# Mutating a minibinder against a class I SAM-dependent methyltransferase

The target is a class I SAM-dependent methyltransferase from Desulfitobacteriaceae.

Target sequence: MNEALFDHVATHYDSWYDTELGSVSDQVERHLAQSMFKAPGPKVLEIGCGTGQYTSLLVQEGYEVTAMDISSEMMALAKKKIATIEENNSKAKPVHWWNADITEILDQLETYDGIFSMTAFEFVPKPENVLQKLFNRLKSRGCMMIGLIAGMSAWSEYYAEAVRNNPTSVFARATLYTKEEICSWQIGGAVEIGECLFFPPNVQTTAEALAIEDKREGNPGFVVAKWVKGNTI

Starting binder: MSRFDELLEIIEKHKDDPRLRPLYEKLKEIAKEAKDPEMRAYKLHAFFFPESKEKVEKNGPSHMGILEKEQFLEALLNEAKKRLGQ

Co-folded model of the target and the binder:
């Protein structure tokens, strides 16, 4: 029997953002994160691991990751992905899974060589305070890096419009900070900023997106911020 | 009431229609398997787009892909309201 009652809906809402635009945005964001994140030792805390997209990258780069997420359901997908990597790489270090809300367990953290988070701090209340406490958990010369969808961009406007049309969106709970706001946070050490997603979300092809990205004009849709702890004697 | 719950409620009223029974059974399955709205939207999208499911499981969803799944659920709900008299 048919799904004809909903066929036209399915044909207009395919997986474009998971296959075409998502691939381009992921490529650009991942490249920026990889270029900026370098911890001086193997112990890394990942906040907001989701389905393990960056967990897998961190493991492949040789880190021993503590992967934290509030969603046990997302984490189940991440565990499956990591298990596949471990089957194919006997030198991969174990991942330590922590189902928790970072804001509730700050006092329970160990110290780490690196702290890594992509697209999580948009959902954390009072992120400056949380990041200050996280910075104190870095070892000497440790690296803390976060990636965020940036405010005052074509991308943040796209998400804002989507939330106006559907207030139940997960993005209704997000705060999209500008580069200037992130730079104003008093965390520790100097902040290093990387920028990407200069192409708008309505580009039609991968080639168009990358051509616009190479110009690096206007406000970025995504910002990576890094803080490095100085030497302590 | 979540958008997912609204859709399930509408489709349940029509569960005896053989054209809608497979969707009804899938919605009930998803409701038992997942409580997180994002995961429910993900599983519902995957029911309609099995090739997308495979790619997302391998590479992970983009932030636009998450929004796309929410928009697909909203579109299904709006169509159900129009066709089924809500």
């Amino acid at each position: 029997m048919n799904e004809a009652l909903f066929d036209h809906v399915a044909t207009h809402y395919d997986s474009w953002y998971d296959t075409e635009l998502g691939s381009v945005s992921d490529q650009v964001e991942r490249h920026l994160a990889q270029s900026m994140f370098k911890a001086p030792g193997p112990k890394v805390l990942e906040i907001g691991c989701g389905t393990g997209q960056y967990t897998s990258l961190l493991v492949q780069e040789g880190y021993e990751v503590t992967a934290m997420d509030i969603s046990s359901e997302m984490m189940a997908l991440a565990k499956k992905k990591i298990a596949t990597i471990e089957e194919n790489n006997s030198k991969a270090k174990p991942v330590h899974w922590w189902n928790a809300d970072i804001t509730e367990i700050l006092d329970q953290l160990e110290t780490y060589d690196g702290i890594f988070s992509m697209t999580a701090f948009e959902f954390v209340p009072k992120p400056e305070n949380v990041l200050q406490k996280l910075f104190n958990r870095l070892k000497s010369r440790g690296c803390m890096m976060i990636g965020l969808i940036a405010g005052m961009s074509a991308w943040s406007e796209y998400y804002a419009e989507a939330v106006r049309n559907n207030p139940t969106s997960v993005f209704a709970r997000a705060t999209l900070y500008t580069k200037e706001e992130i730079c104003s946070w008093q965390i520790g050490g100097a902040v290093e900023i990387g920028e990407c997603l200069f192409f708008p979300p309505n580009v039609q092809t991968t080639a168009e997106a990358l051509a616009i990205e190479d110009k690096r004009e206007g406000n970025p849709g995504f910002v990576v911020a890094k803080w490095v702890k100085g030497n302590t004697i | 009431m979540s958008r997912f719950d609204e859709l399930l409620e509408i489709i349940e009223k029509h569960k005896d229609d053989p054209r809608l029974r497979p969707l009804y059974e899938k919605l009930k399955e998803i409701a038992k398997e997942a409580k997180d709205p994002e995961m429910r939207a993900y599983k519902l999208h995957a029911f309609f787009f099995p090739e997308s499911k495979e790619k997302v499981e391998k590479n992970g969803p983009s932030h636009m892909g998450i929004l796309e799944k929410e928009q697909f659920l909203e579109a299904l709900l709006n169509e159900a309201k129009k066709r089924l008299g809500q």

Every structure and outcome here is a computer prediction, and none has been measured in an experiment.

## Around target Glu73 and Ser169

The first candidate, D36T, scores below the starting design, which remains the reference, the best design so far. The binder's loop residue Asp36 hydrogen-bonds to target Ser71 and, through the backbone, to Glu73. With threonine, the complex cannot be modelled reliably. Aspartate's hydrogen bonding may therefore be worth the cost of sitting near the negative Glu73.

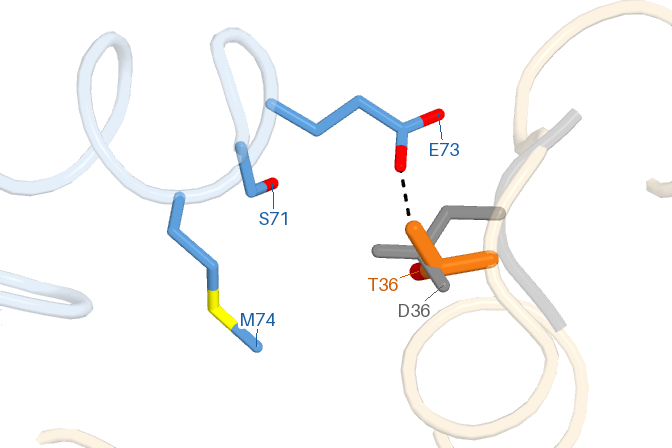
D36T beside target Ser71, Glu73 and Met74, with the old side chain in gray, the new one in orange and target residues in blue. These views use one predicted model apiece and draw its polar contacts as dashes; a bond that most other predictions lack is treated as absent in the text.

E70N, in the binder's helix 5, is predicted to impair binding. Glu70 hydrogen-bonds to Ser169 and the backbone of Val170 on the target, while the asparagine version has no trustworthy placement. The shorter, neutral side chain may be unable to bridge those partners.

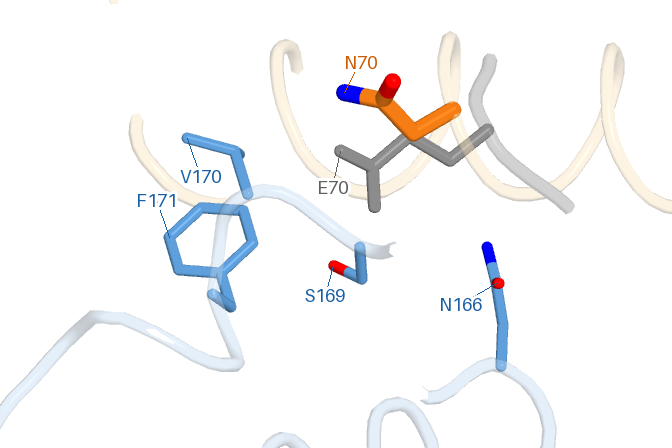
E70N with target Asn166, Ser169, Val170 and Phe171.

E33Y, in helix 2, is predicted to be harmless but no help, and is left behind. Both side chains only graze target Glu73, so the ring has little to work with.

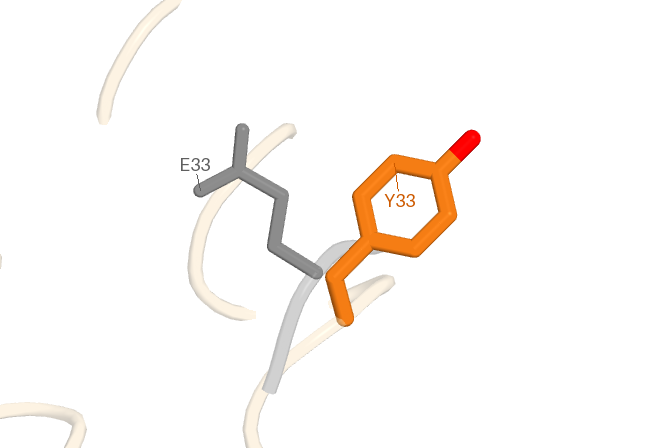
E33Y, with no target residue close enough to draw.

## The target's aromatic pocket and Asp18

H63F scores level with the reference, so histidine stays. In helix 5, binder His63 hydrogen-bonds to target Glu29 and Tyr159 amid Ile149, Trp155 and Phe171. Phenylalanine gives up those bonds and Trp155 but reaches Thr119, Glu122 and Phe123. The new packing seems to offset the lost polar contacts.

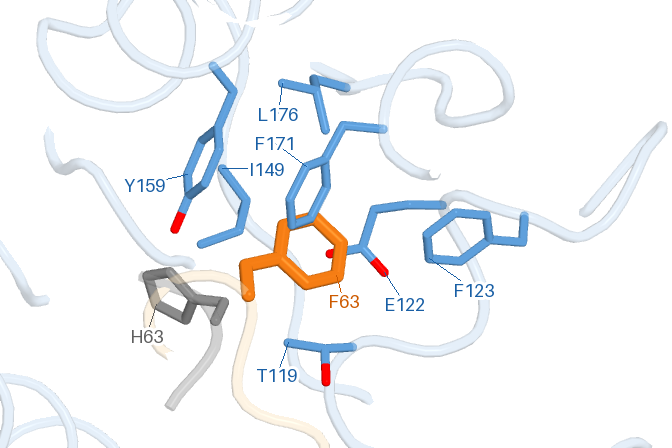
H63F among target Thr119, Glu122, Phe123, Ile149, Tyr159 and Phe171.

E68K is predicted to improve binding and becomes the reference. Glu68, also in helix 5, hydrogen-bonds to the target backbone at Trp16 and Tyr17, but holds a negative charge near Asp18. Lysine trades those bonds for one to Tyr158 and still lies against Tyr17, while binder His45 gains a hydrogen bond to Asp18. Relief of charge repulsion is a likely contributor.

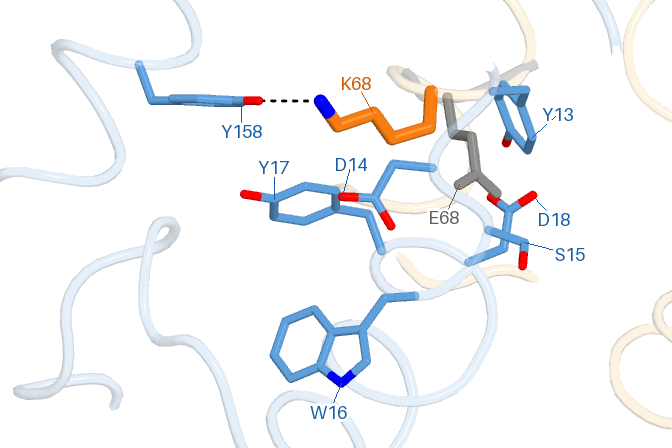
E68K with target Tyr13 through Asp18, and Tyr158.

The next candidate pairs E38I with H45Y, both in helix 3, and scores above the reference. Glu38 touches target Met74, and isoleucine adds Val170, a natural partner for a nonpolar side chain. His45 hydrogen-bonds to target Tyr13 and Asp18; tyrosine keeps the Asp18 bond and rests against both residues. Binder Phe48 and Phe72 also pick up target Ala10. Both mutations carry forward, though neither can be credited alone.

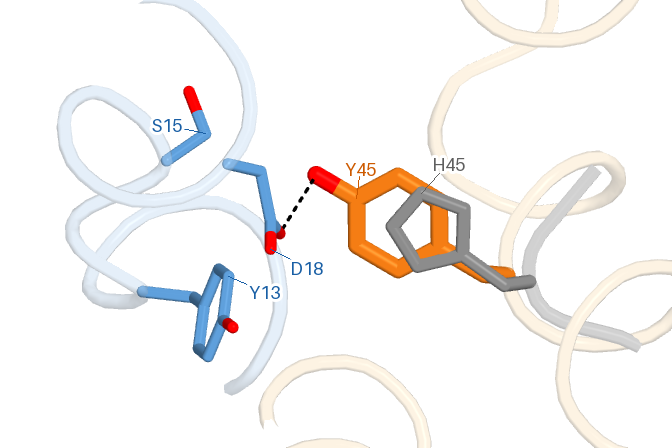
H45Y with target Tyr13, Ser15 and Asp18.

K68R is predicted to be neutral, and lysine is retained. Arginine keeps lysine's contacts with target Tyr13, Tyr17 and Tyr158 and adds a salt bridge to Asp18. Binder Lys69, however, loses its own bridge to Asp18, which may explain why either positive residue does equally well.

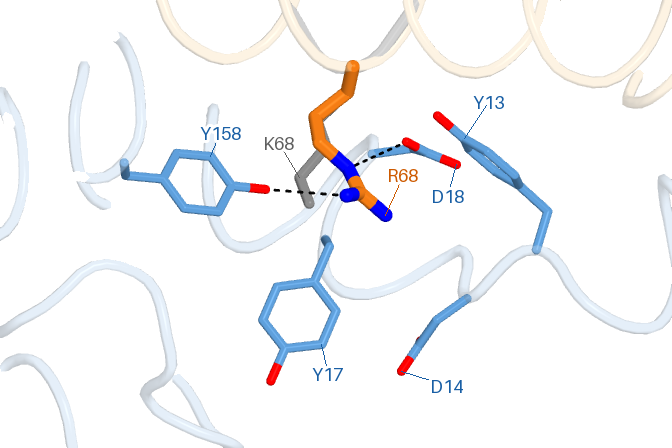
K68R with target Tyr13, Asp14, Tyr17, Asp18 and Tyr158.

## Beside the target's N-terminal helix

A75S leaves the prediction essentially unchanged and is not kept. Alanine and serine at this helix 5 position both just brush target Val9, which offers the hydroxyl no side-chain partner.

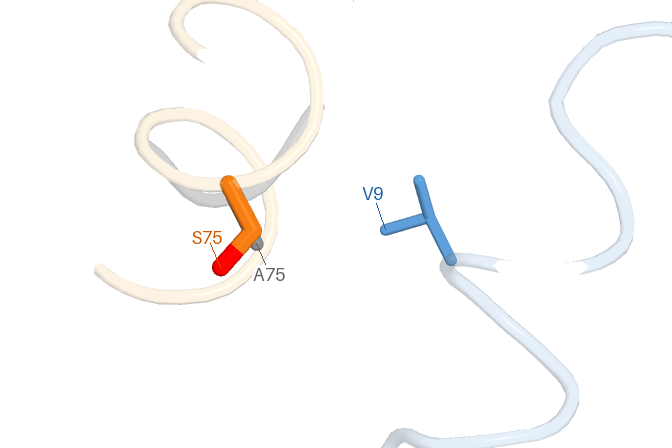
A75S beside target Val9.

A turn further along, E79Q also scores alongside the reference and is set aside. Glu79 lies against target Phe6 and Val9, and glutamine against Leu5 and Val9. The charge appears to matter little beside these nonpolar residues.

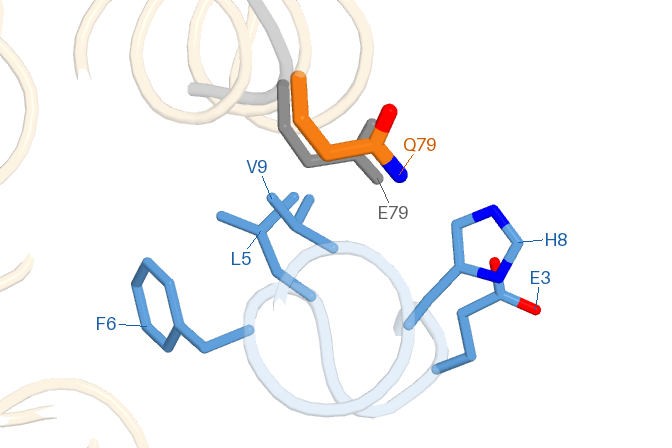
E79Q with target Glu3, Leu5, Phe6, His8 and Val9.

## Rings facing target Tyr13 and Tyr159

Together, Y45F and H63Y are predicted to be harmful, and the reference stands. Without its hydroxyl, binder residue 45 keeps target Tyr13 but loses Asp18. Tyr63 settles much as phenylalanine did, exchanging histidine's hydrogen bonds to target Glu29 and Tyr159 for new ones to Glu122 and the Thr119 backbone. The earlier tolerance of Phe63 casts suspicion on the lost Asp18 bond, but Tyr63's added hydroxyl could also be responsible.

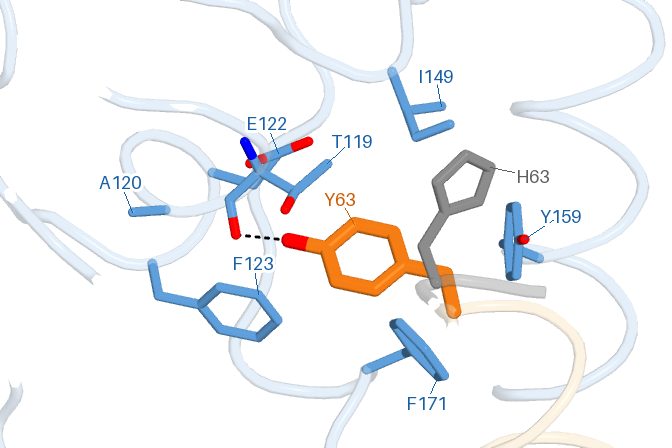
H63Y among target Thr119, Glu122, Phe123, Ile149, Tyr159 and Phe171.

D17W with F72V scores far below the reference, and both are dropped. Binder Asp17 sits in a loop without steady target contact, whereas Phe72, in helix 5, covers target Val9, Ala10 and Tyr13. The candidate yields no dependable model of the complex. Losing the ring is a plausible cause, although the tryptophan cannot be ruled out.

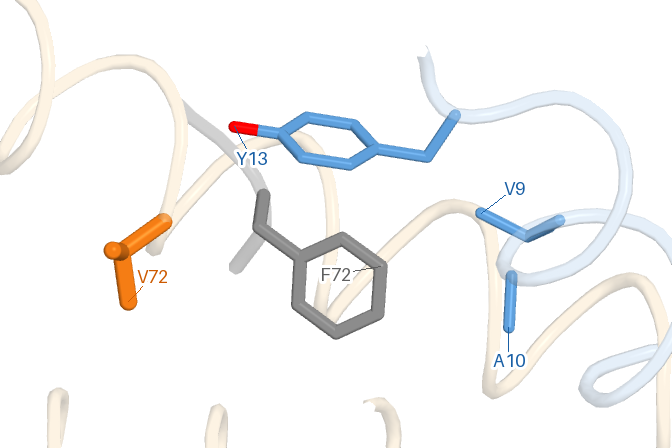
F72V laid onto the earlier design's pose, with target Val9, Ala10 and Tyr13.

## Near target Thr51 and Met74

P61M is predicted to be helpful and gives a new reference. In the binder loop before helix 5, Pro61 simply rests against target Thr51. Methionine makes a backbone hydrogen bond with Thr51 and reaches Met74, which binder Ile38 releases. Unlike proline, it has a backbone NH and a long, flexible side chain, and either could contribute.

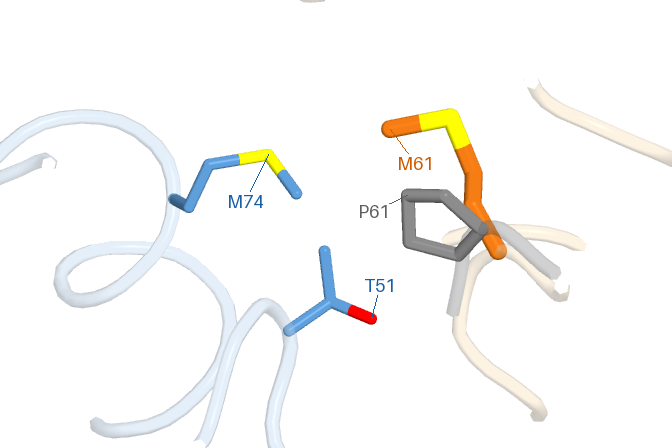
P61M with target Thr51 and Met74.

## The target surface from Leu5 to Tyr13

F72E scores below the reference and is discarded. Binder Phe72 lies across target Val9 and Tyr13, but glutamate loses Val9 and hardly reaches Tyr13. Binder Tyr45 also lets go of target Asp18. This single mutation suggests that the patch prefers a large nonpolar ring to a charge.

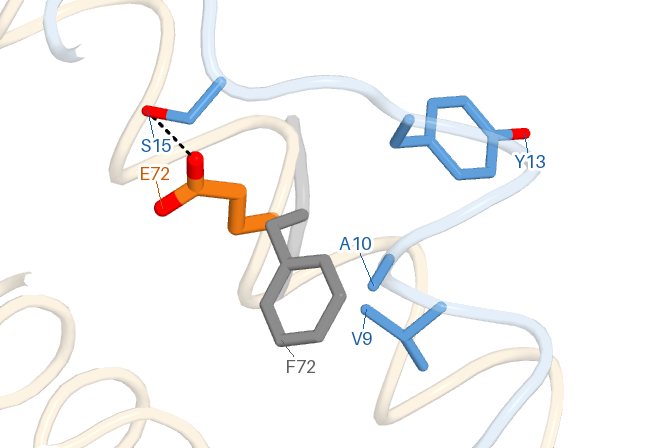
F72E with target Val9, Ala10, Tyr13 and Ser15.

Combining F72V and A75I is predicted to impair binding severely, so neither is kept. Valine holds target Tyr13 but loses Val9, while isoleucine meets His12 where alanine only skimmed Val9. Binder Phe49 loses target Ala10 as well. The two effects cannot be separated, but every candidate lacking Phe72 has scored lower.

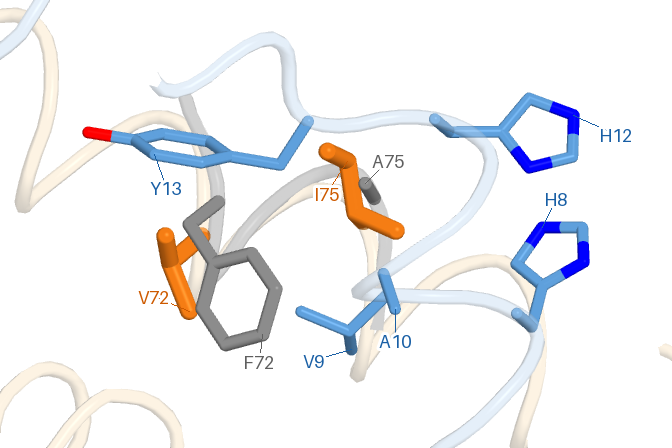
F72V and A75I with target His8, Val9, Ala10, His12 and Tyr13.

R83I, near the end of helix 5, is predicted to be harmless, without a gain that would replace the reference. Arg83 leans on target Leu5, while the shorter isoleucine scarcely meets it, suggesting that this edge contact contributes little.

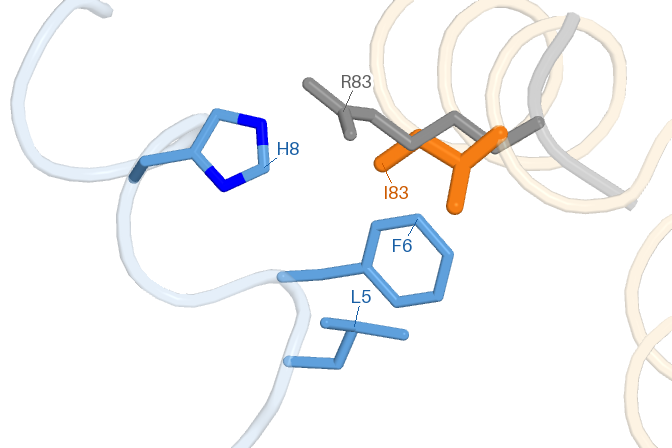
R83I with target Leu5, Phe6 and His8.

## What the target wants

The best design carries E38I, H45Y, P61M and E68K. It scores far above the start, and its interface is predicted with confidence.

Final binder: MSRFDELLEIIEKHKDDPRLRPLYEKLKEIAKEAKDPIMRAYKLYAFFFPESKEKVEKNGMSHMGILKKEQFLEALLNEAKKRLGQ

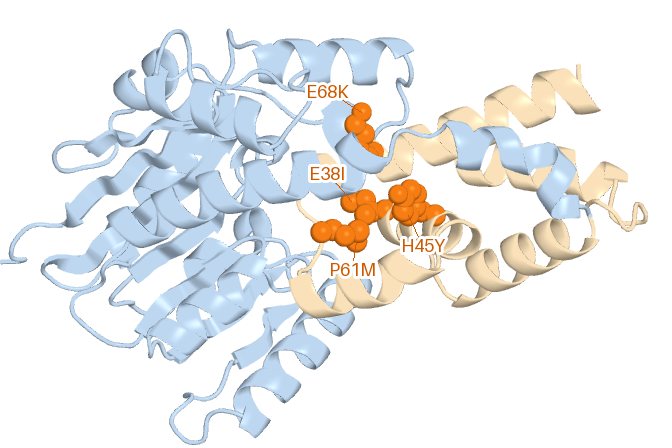
The final complex, with the target in pale blue, the binder in pale orange and the mutated side chains as orange spheres.

The predictions favor an interface built around binder helix 5. Phe72 supplies a large ring for target Val9 and Tyr13, and His63 or Phe63 fills the pocket by target Tyr159 and Phe171. Binder Met64, Leu67 and Leu76 add nonpolar contacts, though they are never varied.

Near target Asp18, the models prefer lysine or arginine at binder position 68. They also favor Tyr45 and Ile38 as a pair, and methionine over proline at 61, beside target Thr51 and Met74. Binder Asp36 and Glu70 appear worth preserving for their hydrogen bonds to target Ser71 and Ser169.

The predictions argue against an acid at binder position 68, a small or charged residue at 72, Thr36, Asn70, and Phe45 combined with Tyr63. The single mutations tried at peripheral positions 33, 75, 79 and 83 make little predicted difference.